# Side-chain recognition between a minibinder and ribosomal protein uL5

A cysteine sits among nonpolar side chains at the binding site on uL5, a protein of the large ribosomal subunit of Xylella fastidiosa. The binder is a helical miniprotein of 69 residues.

Target sequence: MTRLENMYKKEVVPALIKRFGYSNPMAVPRLVKITLNMGVGEAATNKKVLENAVADMAKISGQRPIVTKSRISVASFKIRNGWPIGCKTTLRRSKMYEFLDRLINISLPCVRDFRGIPPRSFDGRGNFNMGVKEQVVFPEIDFDAVDAIRGMDIAITTTANSDAEAKALLDAFNFPFRN

Starting binder: SEIELLERQIAELKEVKRTGKPENLRSLPEYAQMVFRRDEEDKAFMLEIVNYLIKFLEGRLRLARRRAQ

This is the structural model for those sequences.
């Protein structure tokens, strides 16, 4: 059992029950998945850049990502249906908790002048979105071997019914919200 | 300057690595200082993070020096 999964069962669940008064332990909010996404602007014209982005995400996630493709054609953006636009992967269970632990304790301290994450990125349904501007903040990436600096979007999906419950869940994991 | 800040940050972290105590980290972001203090009781984990952050900042320093030339 990962460090954060153990923490969830022993510390987070009791704290949330005390705070919100859940009568059924199964009603306590939990993490469902973490979705990682990289947009690659040159993916359709430069396969090597796309391959490098896929490799970076595979190192960070510990699993092979899926190439994302455009489902629409938008004339103003010069994008055609079926073109590769990036890559994504979904982390669940132990890989999800391991990634979250590395994000909070290793990657975010590496962010330049980090002062916390604004809590405004909840979607109103208890799901949270954030991004990192440089994939090199992850310990799996060799700073000297990377071909380009790429940002990555991180979506955390929970079973929470409200943003307040979702924020409390992430706060209990020591997620660094800005006050 | 960016180069001077990075050099100070690296020096502060190397001192933590030498002493094993997360003290005198004034040049680092407040969140990084908090993480090291929170994890002080797990010295092996704290020092792993310190070692990684040193490596990362040395990479930034090399880049900053190349851009200054």
């Amino acid at each position: 059992m990962t460090r954060l999964e153990n923490m969830y069962k022993k510390e987070v669940v009791p704290a949330l029950i005390k705070r919100f008064g859940y009568s059924n332990p199964m009603a306590v909010p939990r993490l469902v998945k973490i979705t990682l996404n990289m947009g690659v602007g040159e993916a359709a014209t430069n396969k090597k850049v796309l391959e490098n982005a896929v490799a970076d995400m595979a190192k960070i996630s510990g699993q092979r990502p899926i190439v994302t493709k455009s489902r629409i054609s938008v004339a103003s953006f010069k994008i055609r249906n079926g073109w590769p636009i990036g890559c994504k992967t979904t982390l669940r269970r132990s890989k999800m908790y391991e990634f979250l632990d590395r994000l909070i304790n290793i990657s975010l301290p590496c962010v330049r002048d980090f002062r916390g994450i604004p809590p405004r990125s909840f979607d109103g349904r208890g799901n949270f979105n954030m991004g990192v501007k440089e994939q090199v903040v992850f310990p799996e990436i060799d700073f000297d071997a990377v071909d380009a600096i790429r940002g990555m979007d991180i979506a955390i999906t929970t079973t929470a019914n409200s943003d307040a419950e979702a924020k409390a869940l992430l706060d209990a994991f020591n997620f660094p919200f800005r006050n | 300057s960016e180069i001077e800040l990075l050099e100070r940050q690296i020096a502060e972290l190397k001192e933590v690595k030498r002493t094993g105590k997360p003290e005198n980290l004034r040049s680092l972001p407040e969140y990084a200082q908090m993480v090291f203090r929170r994890d002080e009781e797990d010295k092996a984990f704290m020092l792993e993070i310190v070692n990684y952050l040193i490596k990362f900042l040395e990479g930034r320093l090399r880049l900053a020096r190349r851009r200054a030339q």

Every structure here, and every gain, loss or lack of effect, is estimated by computation rather than measured.

The cysteine is the target's Cys110. Binder helix 3 lies across it, running from target Asn105 to Asp144, while helix 2 covers the area around target Pro109. Each variant is compared with the parent, meaning the best design so far, and only beneficial swaps are carried forward.

(1) Phe56→Trp and Arg60→Val together are predicted to be deleterious. In the parent, Phe56 rests against target Cys110, Val136, Val137 and Phe143, while Arg60 forms a salt bridge with target Glu134 and a hydrogen bond to the Cys110 backbone. The variant cannot be placed reliably on the target, and the effects of its swaps cannot be separated.

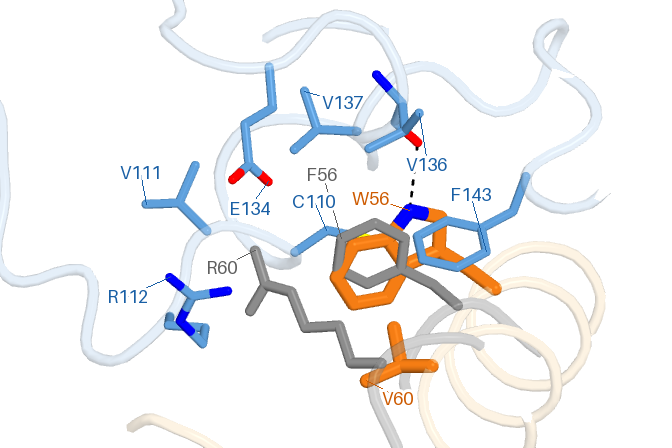
Phe56→Trp and Arg60→Val, with old side chains gray, new ones orange, and target residues including Cys110, Glu134 and Phe143 blue. Throughout, dashed lines are the polar contacts of just the one model drawn; the text counts only contacts that most of the models share.

(2) Pro29→Phe is predicted to be neutral. The loop proline only grazes target Val111 and Phe114, whereas phenylalanine lies against Val111 and Arg112. Target Arg112 also gains a salt bridge to binder Glu2 and loses its packing with binder Arg60, so the changes may cancel.

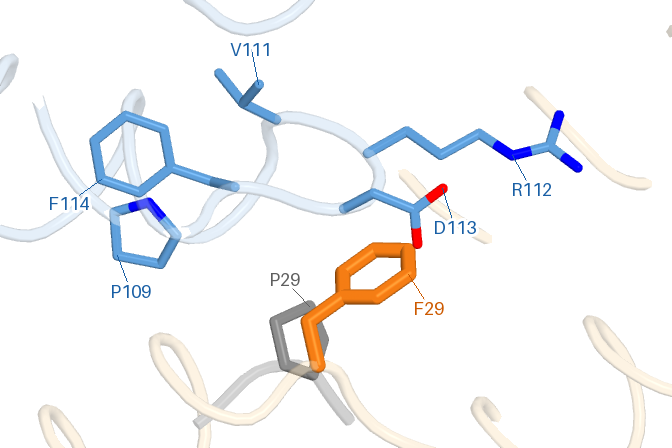
Pro29→Phe beside target Val111, Arg112 and Phe114.

(3) Arg62→Phe is predicted to destabilize the complex. This helix 3 arginine pairs with target Asp144, which an uncharged ring cannot do. The missing salt bridge is a plausible cause, although the variant yields no dependable bound structure to inspect.

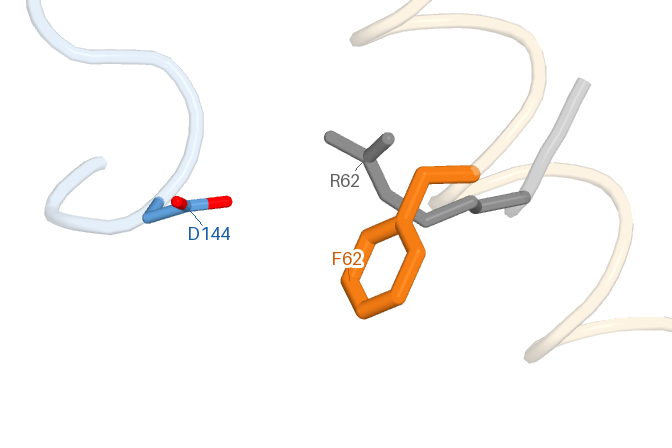
Arg62→Phe with target Asp144.

(4) Phe56→His is predicted to be beneficial. Histidine keeps the contacts with target Cys110, Val136, Val137 and Phe143 and adds a hydrogen bond to the Val136 backbone. Even a nonpolar patch has polar main-chain groups, and a ring containing nitrogen appears to suit both features. This variant becomes the parent.

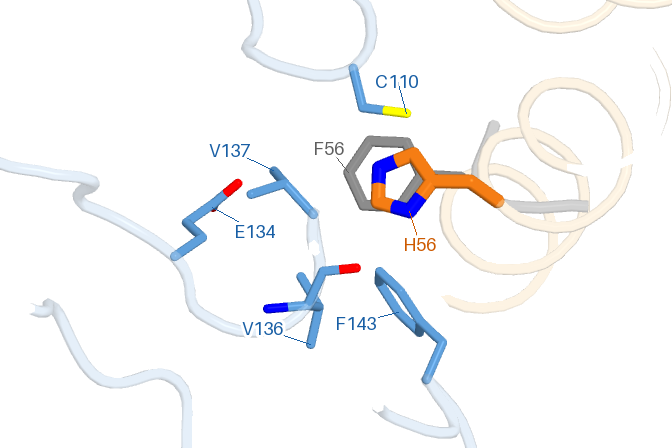
Phe56→His among target Cys110, Val136, Val137 and Phe143.

(5) The charge reversal Arg62→Glu is predicted to be deleterious. It replaces the salt-bridge partner of target Asp144 with another carboxylate. Repulsion would be expected, but the modelled binding arrangement is too uncertain to show it.

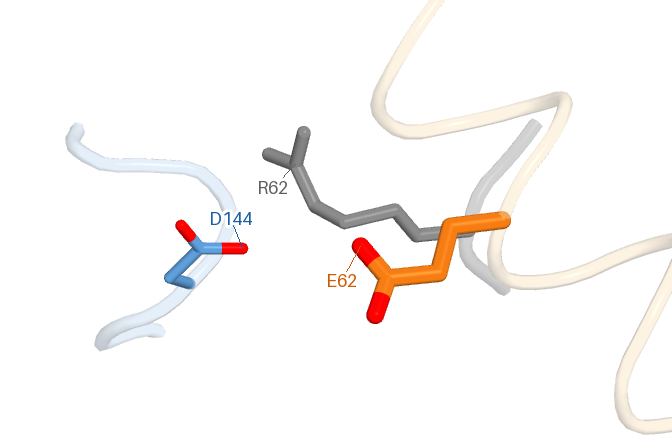
Arg62→Glu with target Asp144.

(6) Asp39→Tyr is predicted to stabilize the complex greatly. From helix 2, aspartate scarcely reaches target Asn105. Tyrosine packs against both Arg3 and Asn105 of the target and hydrogen-bonds to each. The gain could come from the ring, the hydroxyl or the removal of a charge, which this swap alone cannot distinguish. Tyr39 is carried forward.

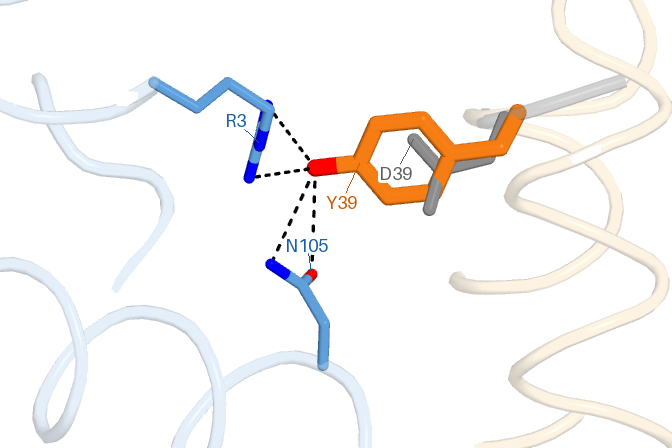
Asp39→Tyr beside target Arg3 and Asn105.

(7) Combining Gly59→Ile with Arg60→Lys is predicted to be deleterious. Isoleucine meets target Phe143 and Asp144, where glycine offers almost nothing. Lysine, however, retains only the Phe143 contact, giving up target Arg112 and the salt bridge to Glu134, and binder His56 loses its backbone hydrogen bond. These losses may outweigh the added packing, though neither swap can be singled out.

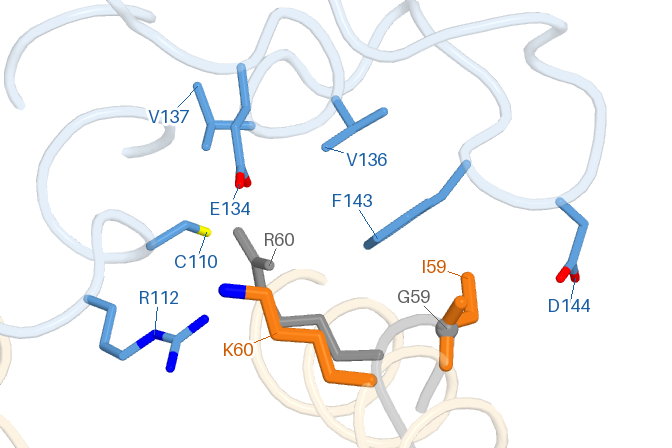
Gly59→Ile and Arg60→Lys near target Arg112, Glu134, Phe143 and Asp144.

(8) Ile49→Phe, in helix 3, is predicted to destabilize the complex. The side chain leaves target Asn105 for Ile106 and Pro109. Nearby, binder Tyr52 picks up target Phe138, while binder Leu53 parts from target Cys110. The bulkier ring probably disturbs how the helix is seated.

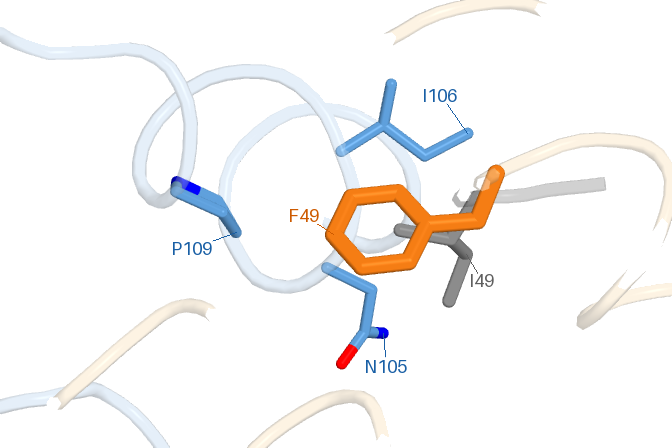
Ile49→Phe near target Asn105, Ile106 and Pro109.

(9) At the same position, Ile49→Gln is predicted to be neutral. Glutamine only brushes target Asn105 and Ile106, but binder Val35 now packs against Asn105. The isoleucine's contact thus seems either minor or easily replaced.

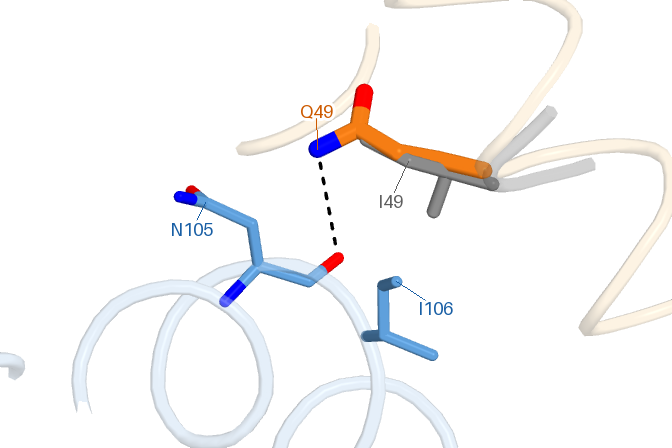
Ile49→Gln near target Asn105 and Ile106.

(10) For Tyr52→Ser, the predicted effect is neutral. The small serine largely gives up the contacts that tyrosine makes from helix 3 with target Ile106 and Pro139, and binder Val35 again meets target Asn105. Either that compensates, or the tyrosine's packing contributes little.

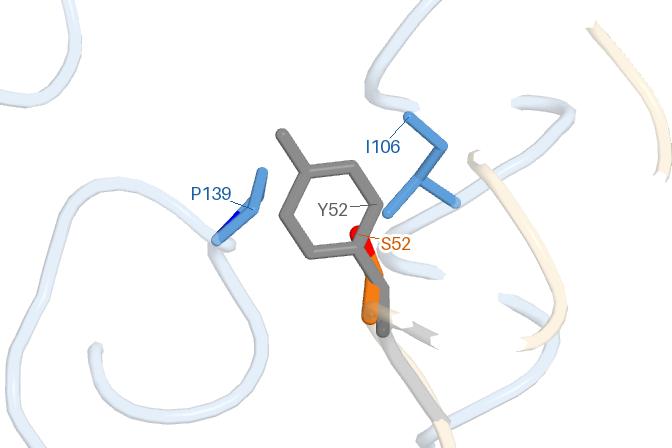
Tyr52→Ser beside target Ile106 and Pro139.

(11) His56→Gly is predicted to be strongly deleterious. Packing against target Cys110, Val136 and Val137 disappears along with the backbone hydrogen bond, leaving a glancing contact with Phe143. Binder Arg60 trades packing against target Arg112 for a hydrogen bond to the Cys110 backbone, and binder Arg66 pairs with target Asp144. These gains apparently cannot make up for the uncovered patch, and glycine may also weaken the helix.

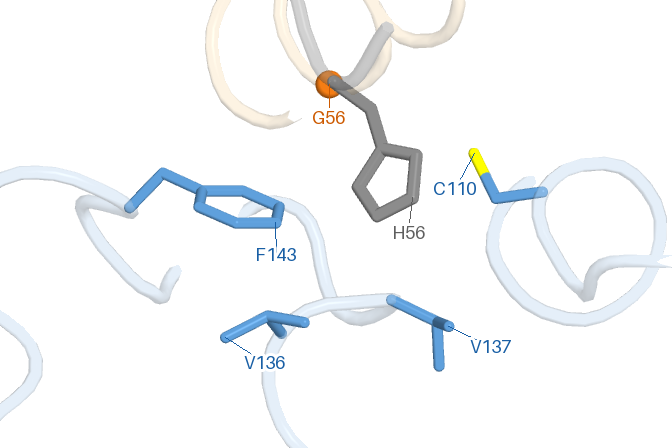
His56→Gly among target Cys110, Val136, Val137 and Phe143.

(12) Tyr39→Trp is predicted to destabilize the complex severely. Tryptophan keeps none of tyrosine's hold on target Arg3 and Asn105 and finds no lasting substitute. Binder Arg38 gains a hydrogen bond to Asn105 but comes close to the like charge of Arg3. The larger indole probably does not fit where tyrosine lies.

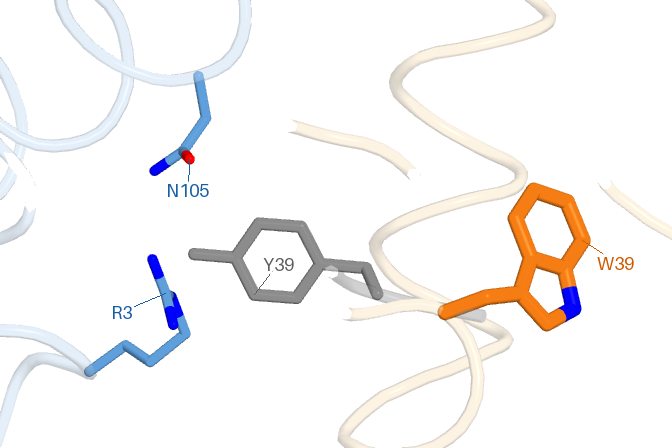
Tyr39→Trp with target Arg3 and Asn105.

(13) In helix 1, Glu2→Asp is predicted to be neutral. In the current parent, glutamate forms a salt bridge with target Arg112, which the shorter aspartate does not maintain. This ion pair seems to be worth little, as is common for those exposed to water.

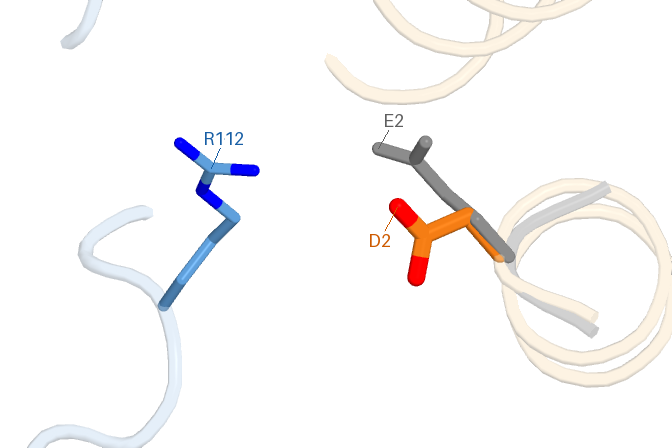
Glu2→Asp with target Arg112.

(14) Arg62→Tyr is predicted to be deleterious. Tyrosine makes no persistent contact in place of the salt bridge to target Asp144, and binder Arg60 also loses its bridge to target Glu134. Taken with the phenylalanine and glutamate variants, this suggests that position 62 needs its positive charge.

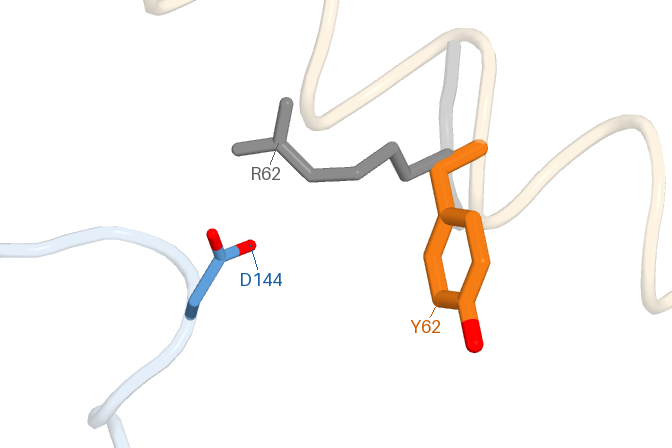
Arg62→Tyr with target Asp144.

(15) Removing a hydroxyl through Tyr31→Phe is predicted to destabilize the complex. This helix 2 ring still lies against target Leu108, Pro109, Phe114 and Pro176, but the hydrogen bond to the backbone of target Ile104 is gone. With the packing preserved, that bond is the likely difference.

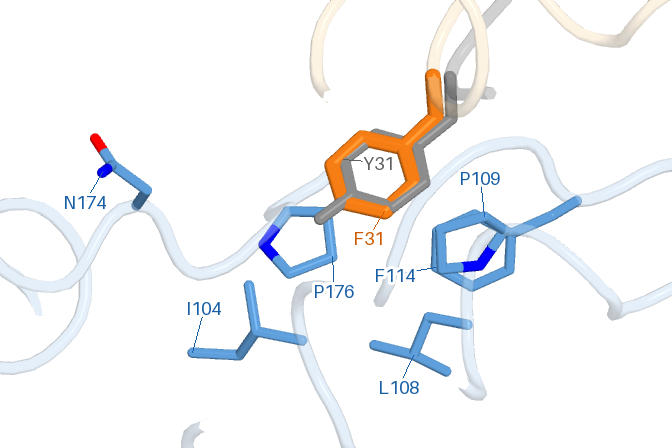
Tyr31→Phe among target Ile104, Leu108, Pro109, Phe114 and Pro176.

(16) Tyr31→Val is predicted to be deleterious. Valine reaches target Phe114 and Pro176 but loses Leu108, Pro109 and the bond to Ile104. As in the previous variant, binder Val35 gains contact with target Asn105, which apparently does not replace what tyrosine supplies.

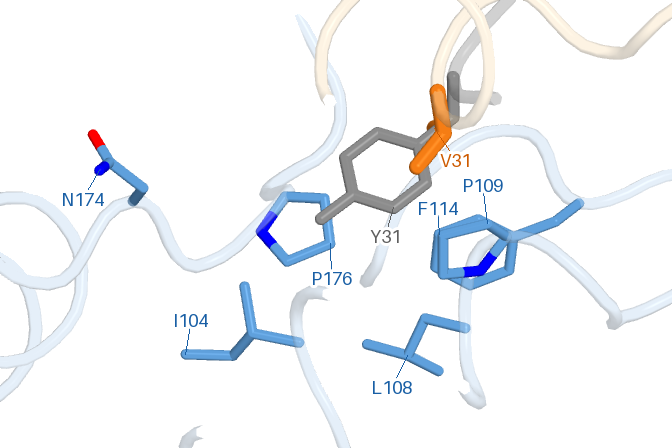
Tyr31→Val among target Ile104, Leu108, Pro109, Phe114 and Pro176.

(17) Phe36→Val and Tyr52→His together are predicted to be beneficial. Neither residue at position 36 has a lasting contact with the target. His52 preserves the packing against target Ile106 and Pro139 and adds a hydrogen bond to the Val137 backbone. Binder Val35, Glu48 and Leu53 gain contacts with target Asn105, Ile106 and Pro109, respectively, while binder Arg60 loses target Glu134 and binder Leu63 loses target Phe143. The new hydrogen bond is an attractive explanation, but neither swap is tested alone. Both pass into the parent.

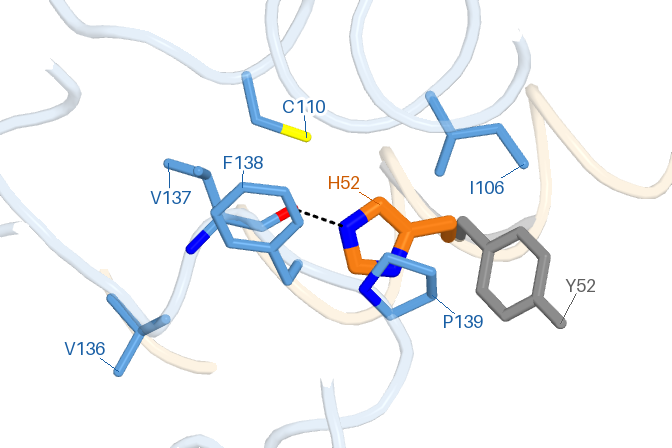
Tyr52→His beside target Ile106, Val137 and Pro139.

(18) Tyr39→Phe is predicted to be neutral. The hydrogen bonds to target Arg3 and Asn105 vanish, while packing against both remains. In contrast to position 31, the fit of the ring seems to matter more here than the hydroxyl. The parent keeps Tyr39.

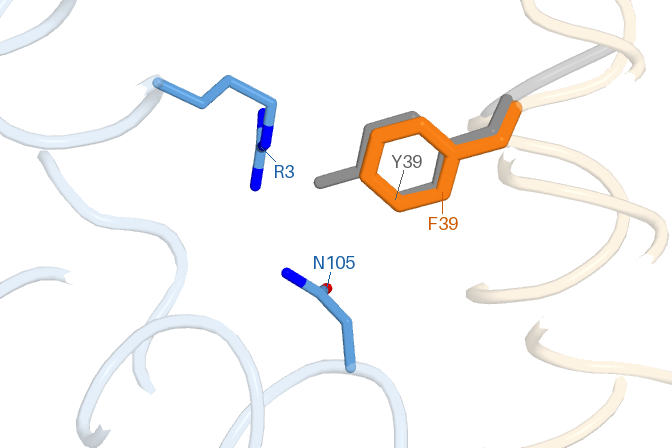
Tyr39→Phe beside target Arg3 and Asn105.

The best design overall is variant 17, which carries Phe36→Val, Asp39→Tyr, Tyr52→His and Phe56→His. Its interface is modelled with confidence, and its complex is predicted to be far more stable than the starting one.

Final binder: SEIELLERQIAELKEVKRTGKPENLRSLPEYAQMVVRRYEEDKAFMLEIVNHLIKHLEGRLRLARRRAQ

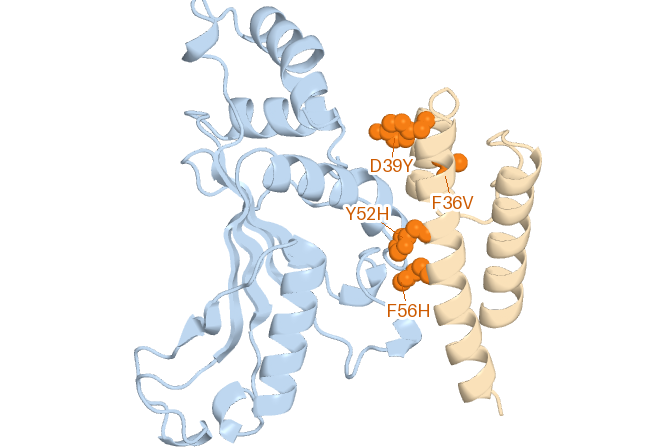
The final complex, with the target pale blue, the binder pale orange and the side chains that differ from the start as orange spheres.

Against this target, the predictions favor an interface carried by binder positions 31, 39, 56 and 62. Position 31 calls for tyrosine, whose hydroxyl reaches the backbone of target Ile104. Position 39 takes a six-membered aromatic ring, tyrosine or phenylalanine, against target Arg3 and Asn105. Position 56 does best with histidine, which covers the patch around target Cys110 while bonding to the Val136 backbone, and position 62 with arginine opposite target Asp144. Histidine at 52, valine at 36 and arginine at 60 are also favored, though only on the evidence of paired swaps.

The predictions argue most strongly against tryptophan or aspartate at 39 and glycine at 56, and also against phenylalanine at 49, loss of the hydroxyl at 31, and aromatic or acidic residues at 62. Added contact alone is no guarantee of a predicted gain: the favored side chains match the space available and, where the target offers its backbone, form a hydrogen bond to it.